Shaping a Minibinder for a Carboxymuconolactone Decarboxylase Family Protein

The starting design is a 67-residue, three-helix minibinder that lies against the helices of its target, a carboxymuconolactone decarboxylase family protein from Pirellulaceae.

Starting binder: GKKLTYDELYKIVKKQLIKWERKIARENGLKPLKKYKSDALDEAADMIVFKYEDNYEELQEYLKEYE

Target: MIPKRYQQMHQTHPEFMQAYEAMGQAARESGPLSDREVALVKLAISLSSGQEGAAHSHCRKALEASCSGDDLRHVALLTAPTLGFPAMMRNRGWVEDVLAKAETRDV

Predicted complex (target, then binder):
Amino acid sequence: MIPKRYQQMHQTHPEFMQAYEAMGQAARESGPLSDREVALVKLAISLSSGQEGAAHSHCRKALEASCSGDDLRHVALLTAPTLGFPAMMRNRGWVEDVLAKAETRDV
Amino acid sequence: GKKLTYDELYKIVKKQLIKWERKIARENGLKPLKKYKSDALDEAADMIVFKYEDNYEELQEYLKEYE
Repeated sequence: MIPKRYQQMHQTHPEFMQAYEAMGQAARESGPLSDREVALVKLAISLSSGQEGAAHSHCRKALEASCSGDDLRHVALLTAPTLGFPAMMRNRGWVEDVLAKAETRDV
Repeated sequence: GKKLTYDELYKIVKKQLIKWERKIARENGLKPLKKYKSDALDEAADMIVFKYEDNYEELQEYLKEYE
């Protein structure tokens, strides 16, 4: 579903998508935050927007940026005072989805 | 072994998507970017890996759509 739509956006609006890609890079480079700090901020944004795919993706990027599973859990908890307990529980569920898969081993 | 971790698959997929996006840019008279680090690209890569993480042959066949 979304990979097909992503592909179609590049095919139908290539100038827009290139500008969008460049903006993403510029945003990441425009300030002093470390890769770890950027990853935690973007995780908080994706959890708060309520989009599961984005939340899962940002959890994995945070782990790649050397954040711990407990860092991700803490970000999810921090959403409760602003978004409420039910939204926080959804956010925690999305974090735990990714942490469960990160624990998969070749046996 | 033939087993690849999620992270290894993700890197393979993301590399192919970036290659494809560079190709699309050139086909449309645009200069390809030096770096590709958008959230949309990353999410697309994650969704593809999630779908095919248990079948590398199907993943490789799917990635032909990005050649």

Residues belong to the binder unless marked as the target's. Binder helix 1 meets target Y6, Q7 and H10, and the following loop runs along target Q18 to Q25. Helix 2 rests nonpolar side chains on target P3, Y6 and Y20 and pairs acidic ones with target K42, R60 and K61. All structures and binding effects here are computed, not measured, and may be mistaken.

Q: Do E21F, K35N and M47V reduce the binder's hold on the target?

A: No, the predicted hold becomes firmer. F21 gives up glutamate's hydrogen bonds to target Y6 and H10 but still packs against both, and removes a negative charge near target E21. That relief may help, though no mutation is tested alone. N35 draws back from target Q25, and V47 keeps target P3 but leaves target I2. This variant becomes the reference, the design that further mutations build on and are compared with.

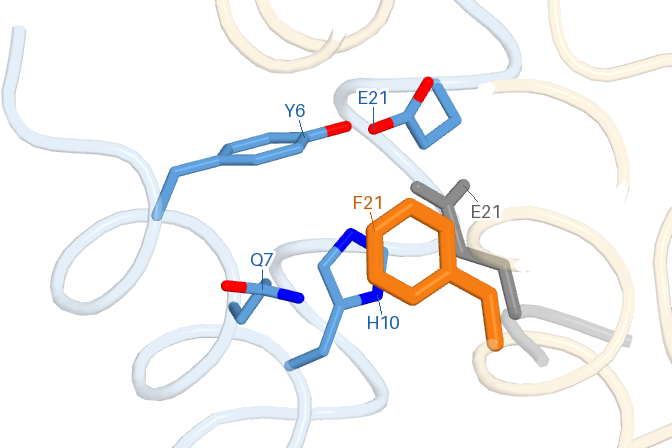
E21F near target Y6, H10 and E21, with the old side chain gray, the new orange and target residues blue. Each close-up shows one of several predicted models, with close polar atoms joined by dashes; the text follows the consensus of the predictions, so the two can differ.

Q: Could Y62D cost the binder some grip?

A: Yes, the modelled grip loosens. In helix 3, Y62 lies against target K4 and hydrogen-bonds to target Q7. Aspartate touches target I2 instead, probably lacking the reach to do tyrosine's job.

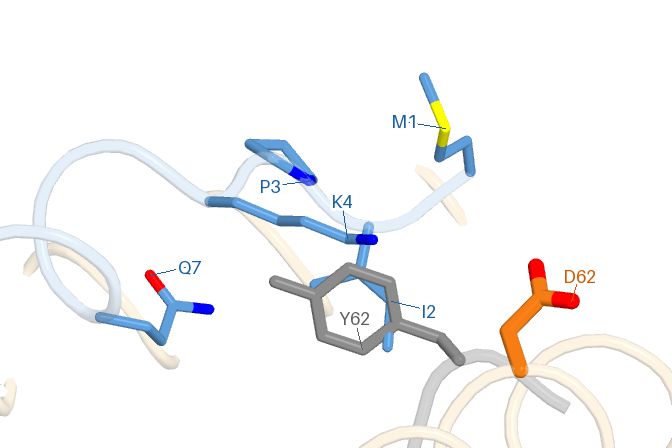
Y62D beside target I2, K4 and Q7.

Q: Do S38N, D46Y and I48H give the target a stronger partner than the reference?

A: No, a far weaker one is predicted. In the reference, S38 hydrogen-bonds to target E21, D46 pairs with target R60, and I48 rests on target P3. The variant cannot be placed reliably, so its contacts offer no explanation.

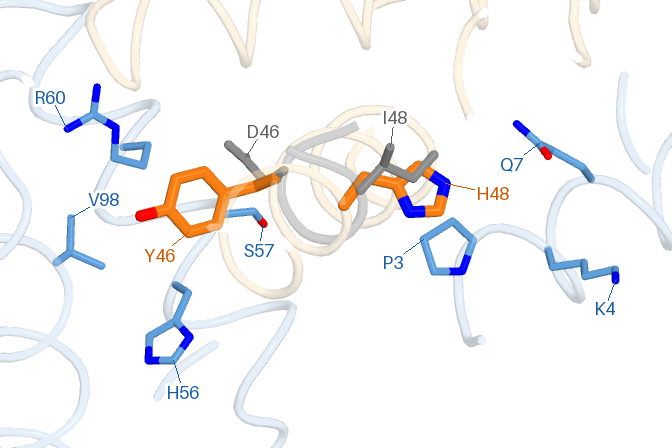
D46Y and I48H with target P3, S57 and R60.

Q: Do K31I, E43F and E53L weaken the hold?

A: No, the computed hold is about the same, and the reference stays. I31 keeps the backbone hydrogen bond to target Q18. F43 loses hydrogen bonds to target M1 and A54, while L53 trades salt bridges for packing on target R105 and V107. Nonpolar contact may offset the polar losses.

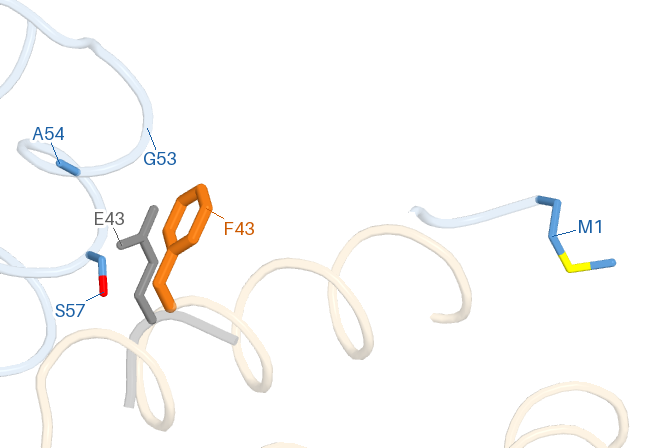
E43F near target M1, G53 and A54.

Q: Could W20F, F21Y and Y66F loosen the grip?

A: Yes, it is predicted to loosen. In helix 1, the smaller F20 loses target Q11, while Y21 adds target Q7, which F66 still touches. These modest shifts single out no cause.

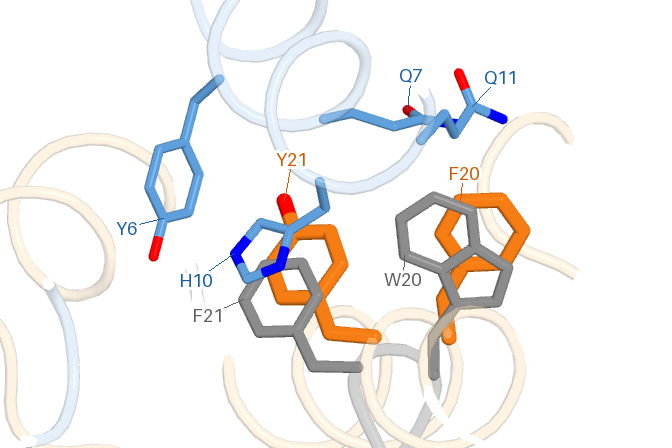
F21Y and W20F against target Y6, Q7, H10 and Q11.

Q: Does K37Q make the binder a stronger partner?

A: Yes, a stronger one in the prediction. In the loop, K37 simply rests on target Q25, whereas Q37 also touches target G24 and bonds backbone to backbone with target Q25. A neutral side chain may let the loop settle more closely. This variant becomes the reference.

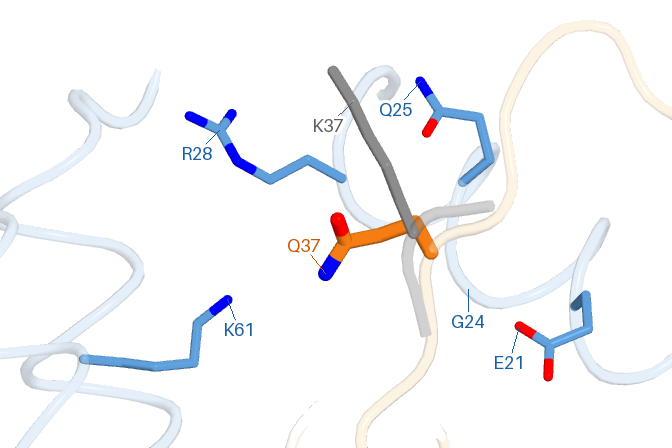
K37Q beside target G24, Q25 and R28.

Q: Does A40R reduce the hold?

A: Yes, the predicted hold falls sharply. Early in helix 2, A40 nestles against target Y6 and Y20. Arginine reaches further, to target M1 and Q51, but nearby S38 loses target Y20. Despite the added contacts, this aromatic site probably suits neither bulk nor charge.

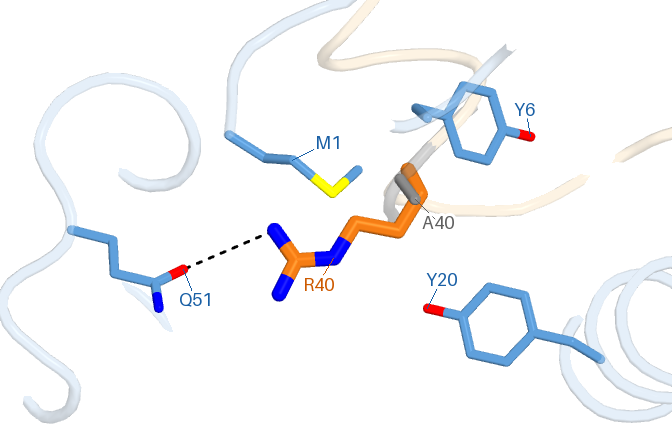
A40R among target M1, Y6, Y20 and Q51.

Q: Could Y10M, I48W and Y66H cost some grip?

A: Yes, the modelled grip loosens greatly. W48 shifts from target P3 to target M1 and I2, and E43 loses target M1, suggesting crowding by the large ring. H66 leaves target Q7, and position 10 remains marginal.

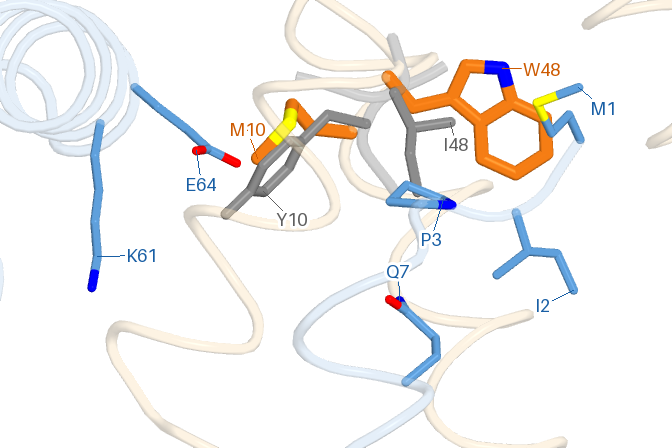
I48W and Y10M with target M1, I2, P3 and E64.

Q: Does I24S give the target a stronger partner?

A: No, a weaker one is expected. I24 in helix 1 packs against target H10 and Q11, but serine only grazes target H10. The site seems to need isoleucine's larger nonpolar surface.

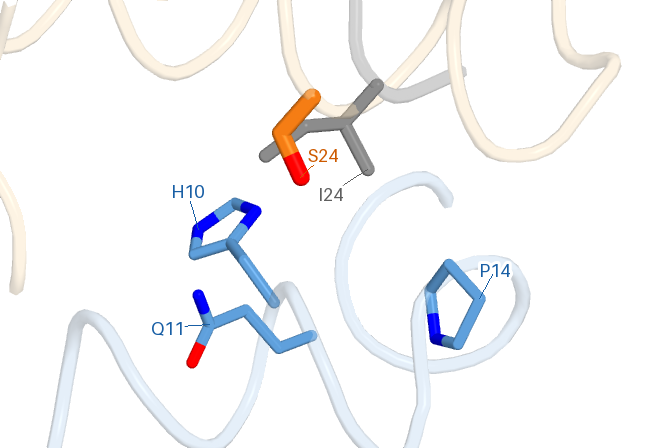
I24S near target H10 and Q11.

Q: Do F21P and Q37D lessen the hold?

A: Yes, the predicted hold is much reduced. No dependable bound structure emerges, so the cause is uncertain. Proline may distort helix 1 where F21 meets target Y6 and H10, and aspartate adds charge where Q37 meets target Q25.

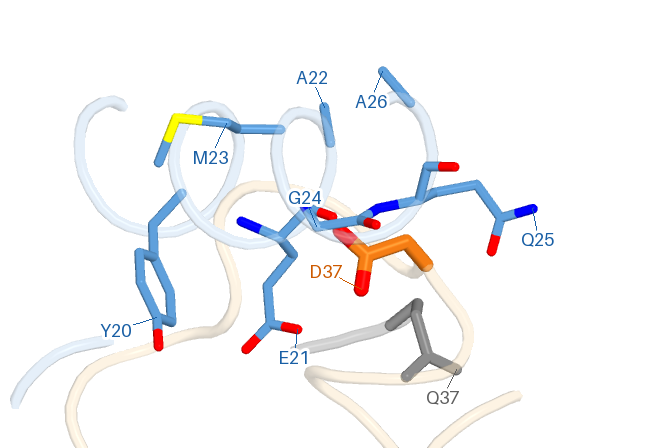
Q37D laid onto the earlier design's pose, near target E21, G24 and Q25.

Q: Could F21M and A40S weaken the grip?

A: Yes, the computed grip loosens. M21 keeps target Y6 and H10 but loses target Q7, and neighboring I24 loses its packing. S40 hydrogen-bonds to target Y20. Either the missing ring or the added polarity could be responsible.

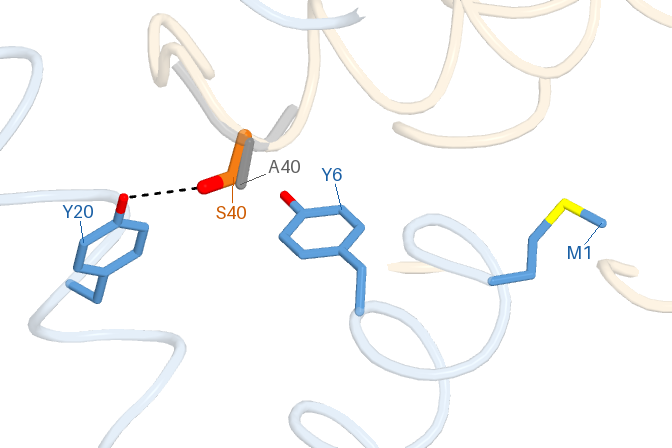
A40S beside target Y6 and Y20.

Q: Do L17N and N28H make a stronger partner than the reference?

A: No, the prediction is a weaker one. In helix 1, N17 replaces packing on target Q7 with a hydrogen bond, while H28 stays on target P14. The new bond may not repay the lost nonpolar contact, though N28H could also contribute.

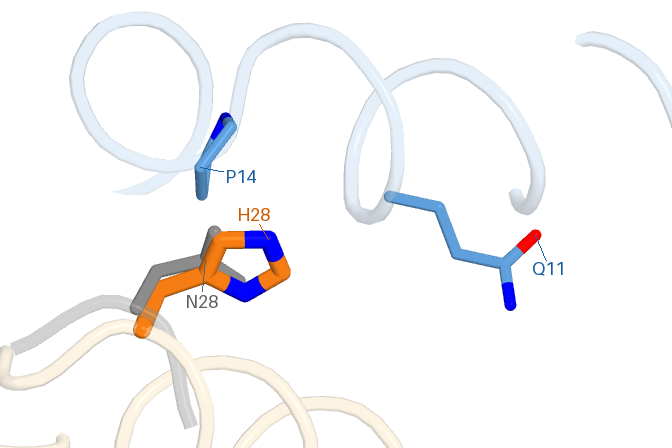
N28H near target Q11 and P14.

Q: Do T5R and Q37T reduce the hold?

A: Yes, the modelled hold drops steeply. Position 5 has no lasting contact either way. T37 hydrogen-bonds to target Q25 but loses the backbone pairing and the packing, so a poorly seated loop is the likelier cause.

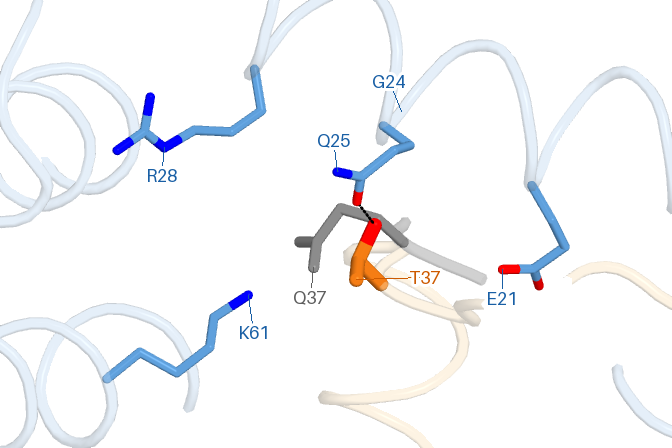
Q37T beside target G24 and Q25.

Q: Could F50D and Y66L cost the binder some grip?

A: No, the predicted grip tightens. Late in helix 2, F50 leans on target R60 and K101, whereas D50 forms salt bridges with target K101 and R105. L66 only brushes target Q7. Matching this basic patch plausibly explains the gain, though the mutations are not separated. Both pass into the reference.

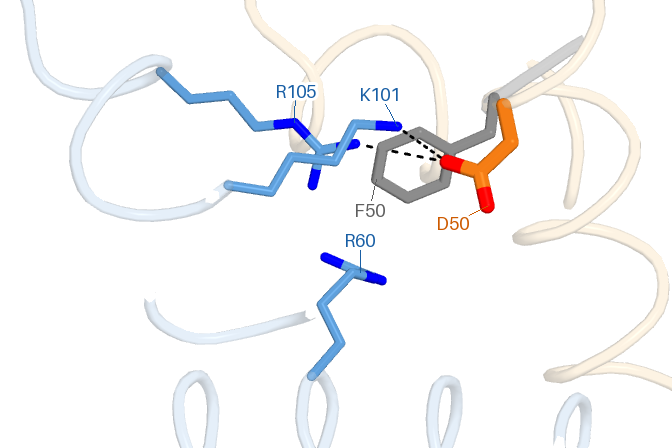
F50D with target R60, K101 and R105.

Q: Do Y10R, L33P and N35E give the target a stronger partner?

A: No, a weaker one is computed. R10 gains a salt bridge to target E64, but P33 loses target E21 and A22, and both E35 and Q37 stop packing on target Q25. Disturbing the loop appears to outweigh the new charge pair.

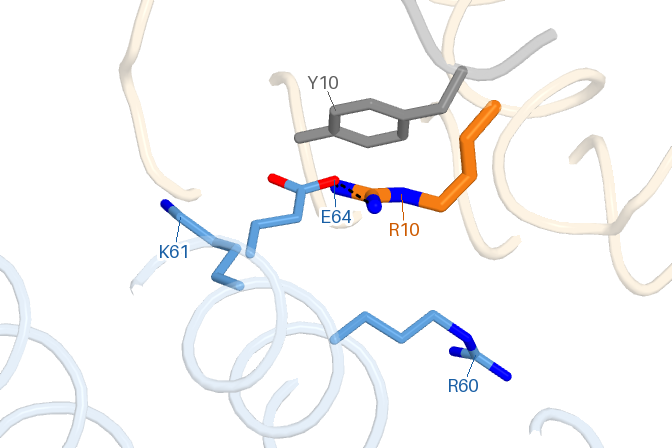
Y10R near target R60 and E64.

Q: Do Y10F and L41F weaken the hold?

A: Yes, the expected hold is far weaker. F10 slips off target R60. F41 still touches target Y6 but loses the backbone hydrogen bond, and Q37 loses its backbone pairing with target Q25. The missing hydroxyl at 10 or the extra bulk at 41 may shift the fit.

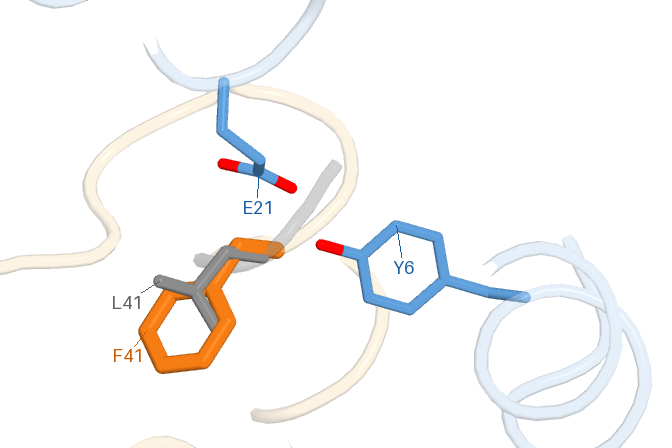
L41F beside target Y6 and E21.

Q: Could A44R, E53D and Y62E loosen the grip?

A: Yes, the predicted grip loosens greatly. R44 spreads along target I2 to Q7, perhaps crowding helix 2. The shorter D53 loses the salt bridges to target K101 and R105, while E62 pairs with target K4 but gives up target Q7. Any of these could contribute.

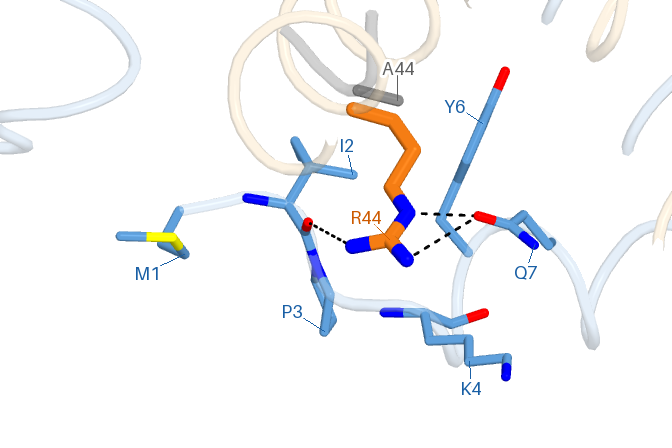
A44R against target I2, P3, K4, Y6 and Q7.

Q: Do D42H and V47I make a stronger partner?

A: No, a roughly equivalent one is predicted, so the reference stays. H42 touches target K61 without the former salt bridge, and I47 adds target M1 to its contact with target P3. The changes may be minor or may cancel.

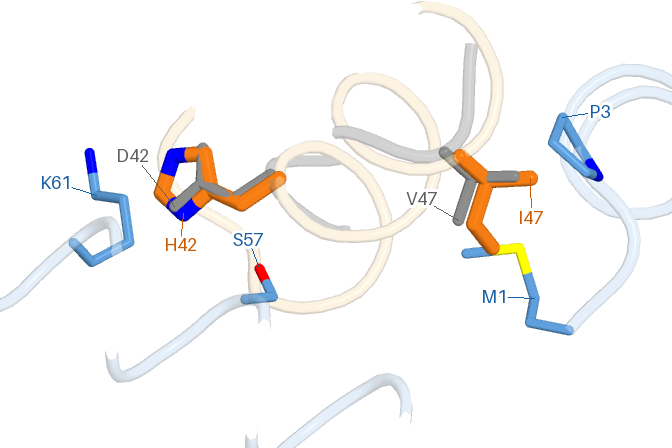
D42H and V47I with target M1, P3 and K61.

Q: Do Y10F and I48A reduce the hold?

A: Yes, the computed hold is greatly reduced. F10 again leaves target R60, alanine scarcely reaches target P3, and Y62 loses target K4. Lost packing is a likely cause, but the share of each mutation is unknown.

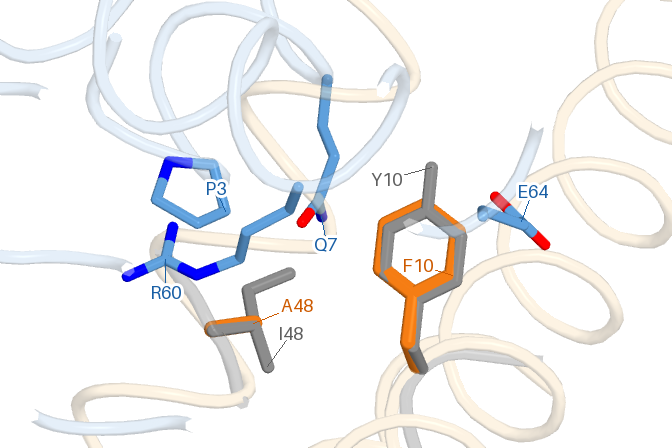
I48A and Y10F with target P3 and R60.

The best design overall carries E21F, K35N, K37Q, M47V, F50D and Y66L. It is predicted to bind far better than the start, with a confidently modelled interface.

Final binder: GKKLTYDELYKIVKKQLIKWFRKIARENGLKPLKNYQSDALDEAADVIVDKYEDNYEELQEYLKELE

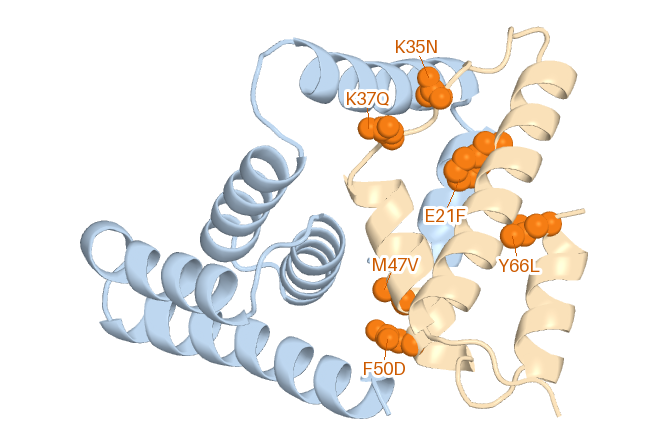
The final complex, with the target pale blue, the binder pale orange and side chains that differ from the start as orange spheres.

The predictions favor nonpolar cover for target P3 to Q11: rings at binder positions 20 and 21, aliphatic side chains at 17, 24, 41, 47 and 48, and small alanines at 40 and 44. They also favor tyrosine at 10 and 62, a loop seated by L33 and Q37 along target Q18 to Q25, and acidic residues at 39, 46 and 50 facing target K42, R60, K101 and R105. Single mutations support I24, Q37, A40 and Y62 most directly, while the rest is inferred from combined changes or contacts.

The predictions discourage arginine at 40 or 44, short polar replacements at 24 or 62, large size changes at 48, and proline at 21 or 33. An added hydrogen bond or salt bridge is not expected to help reliably when it costs existing packing.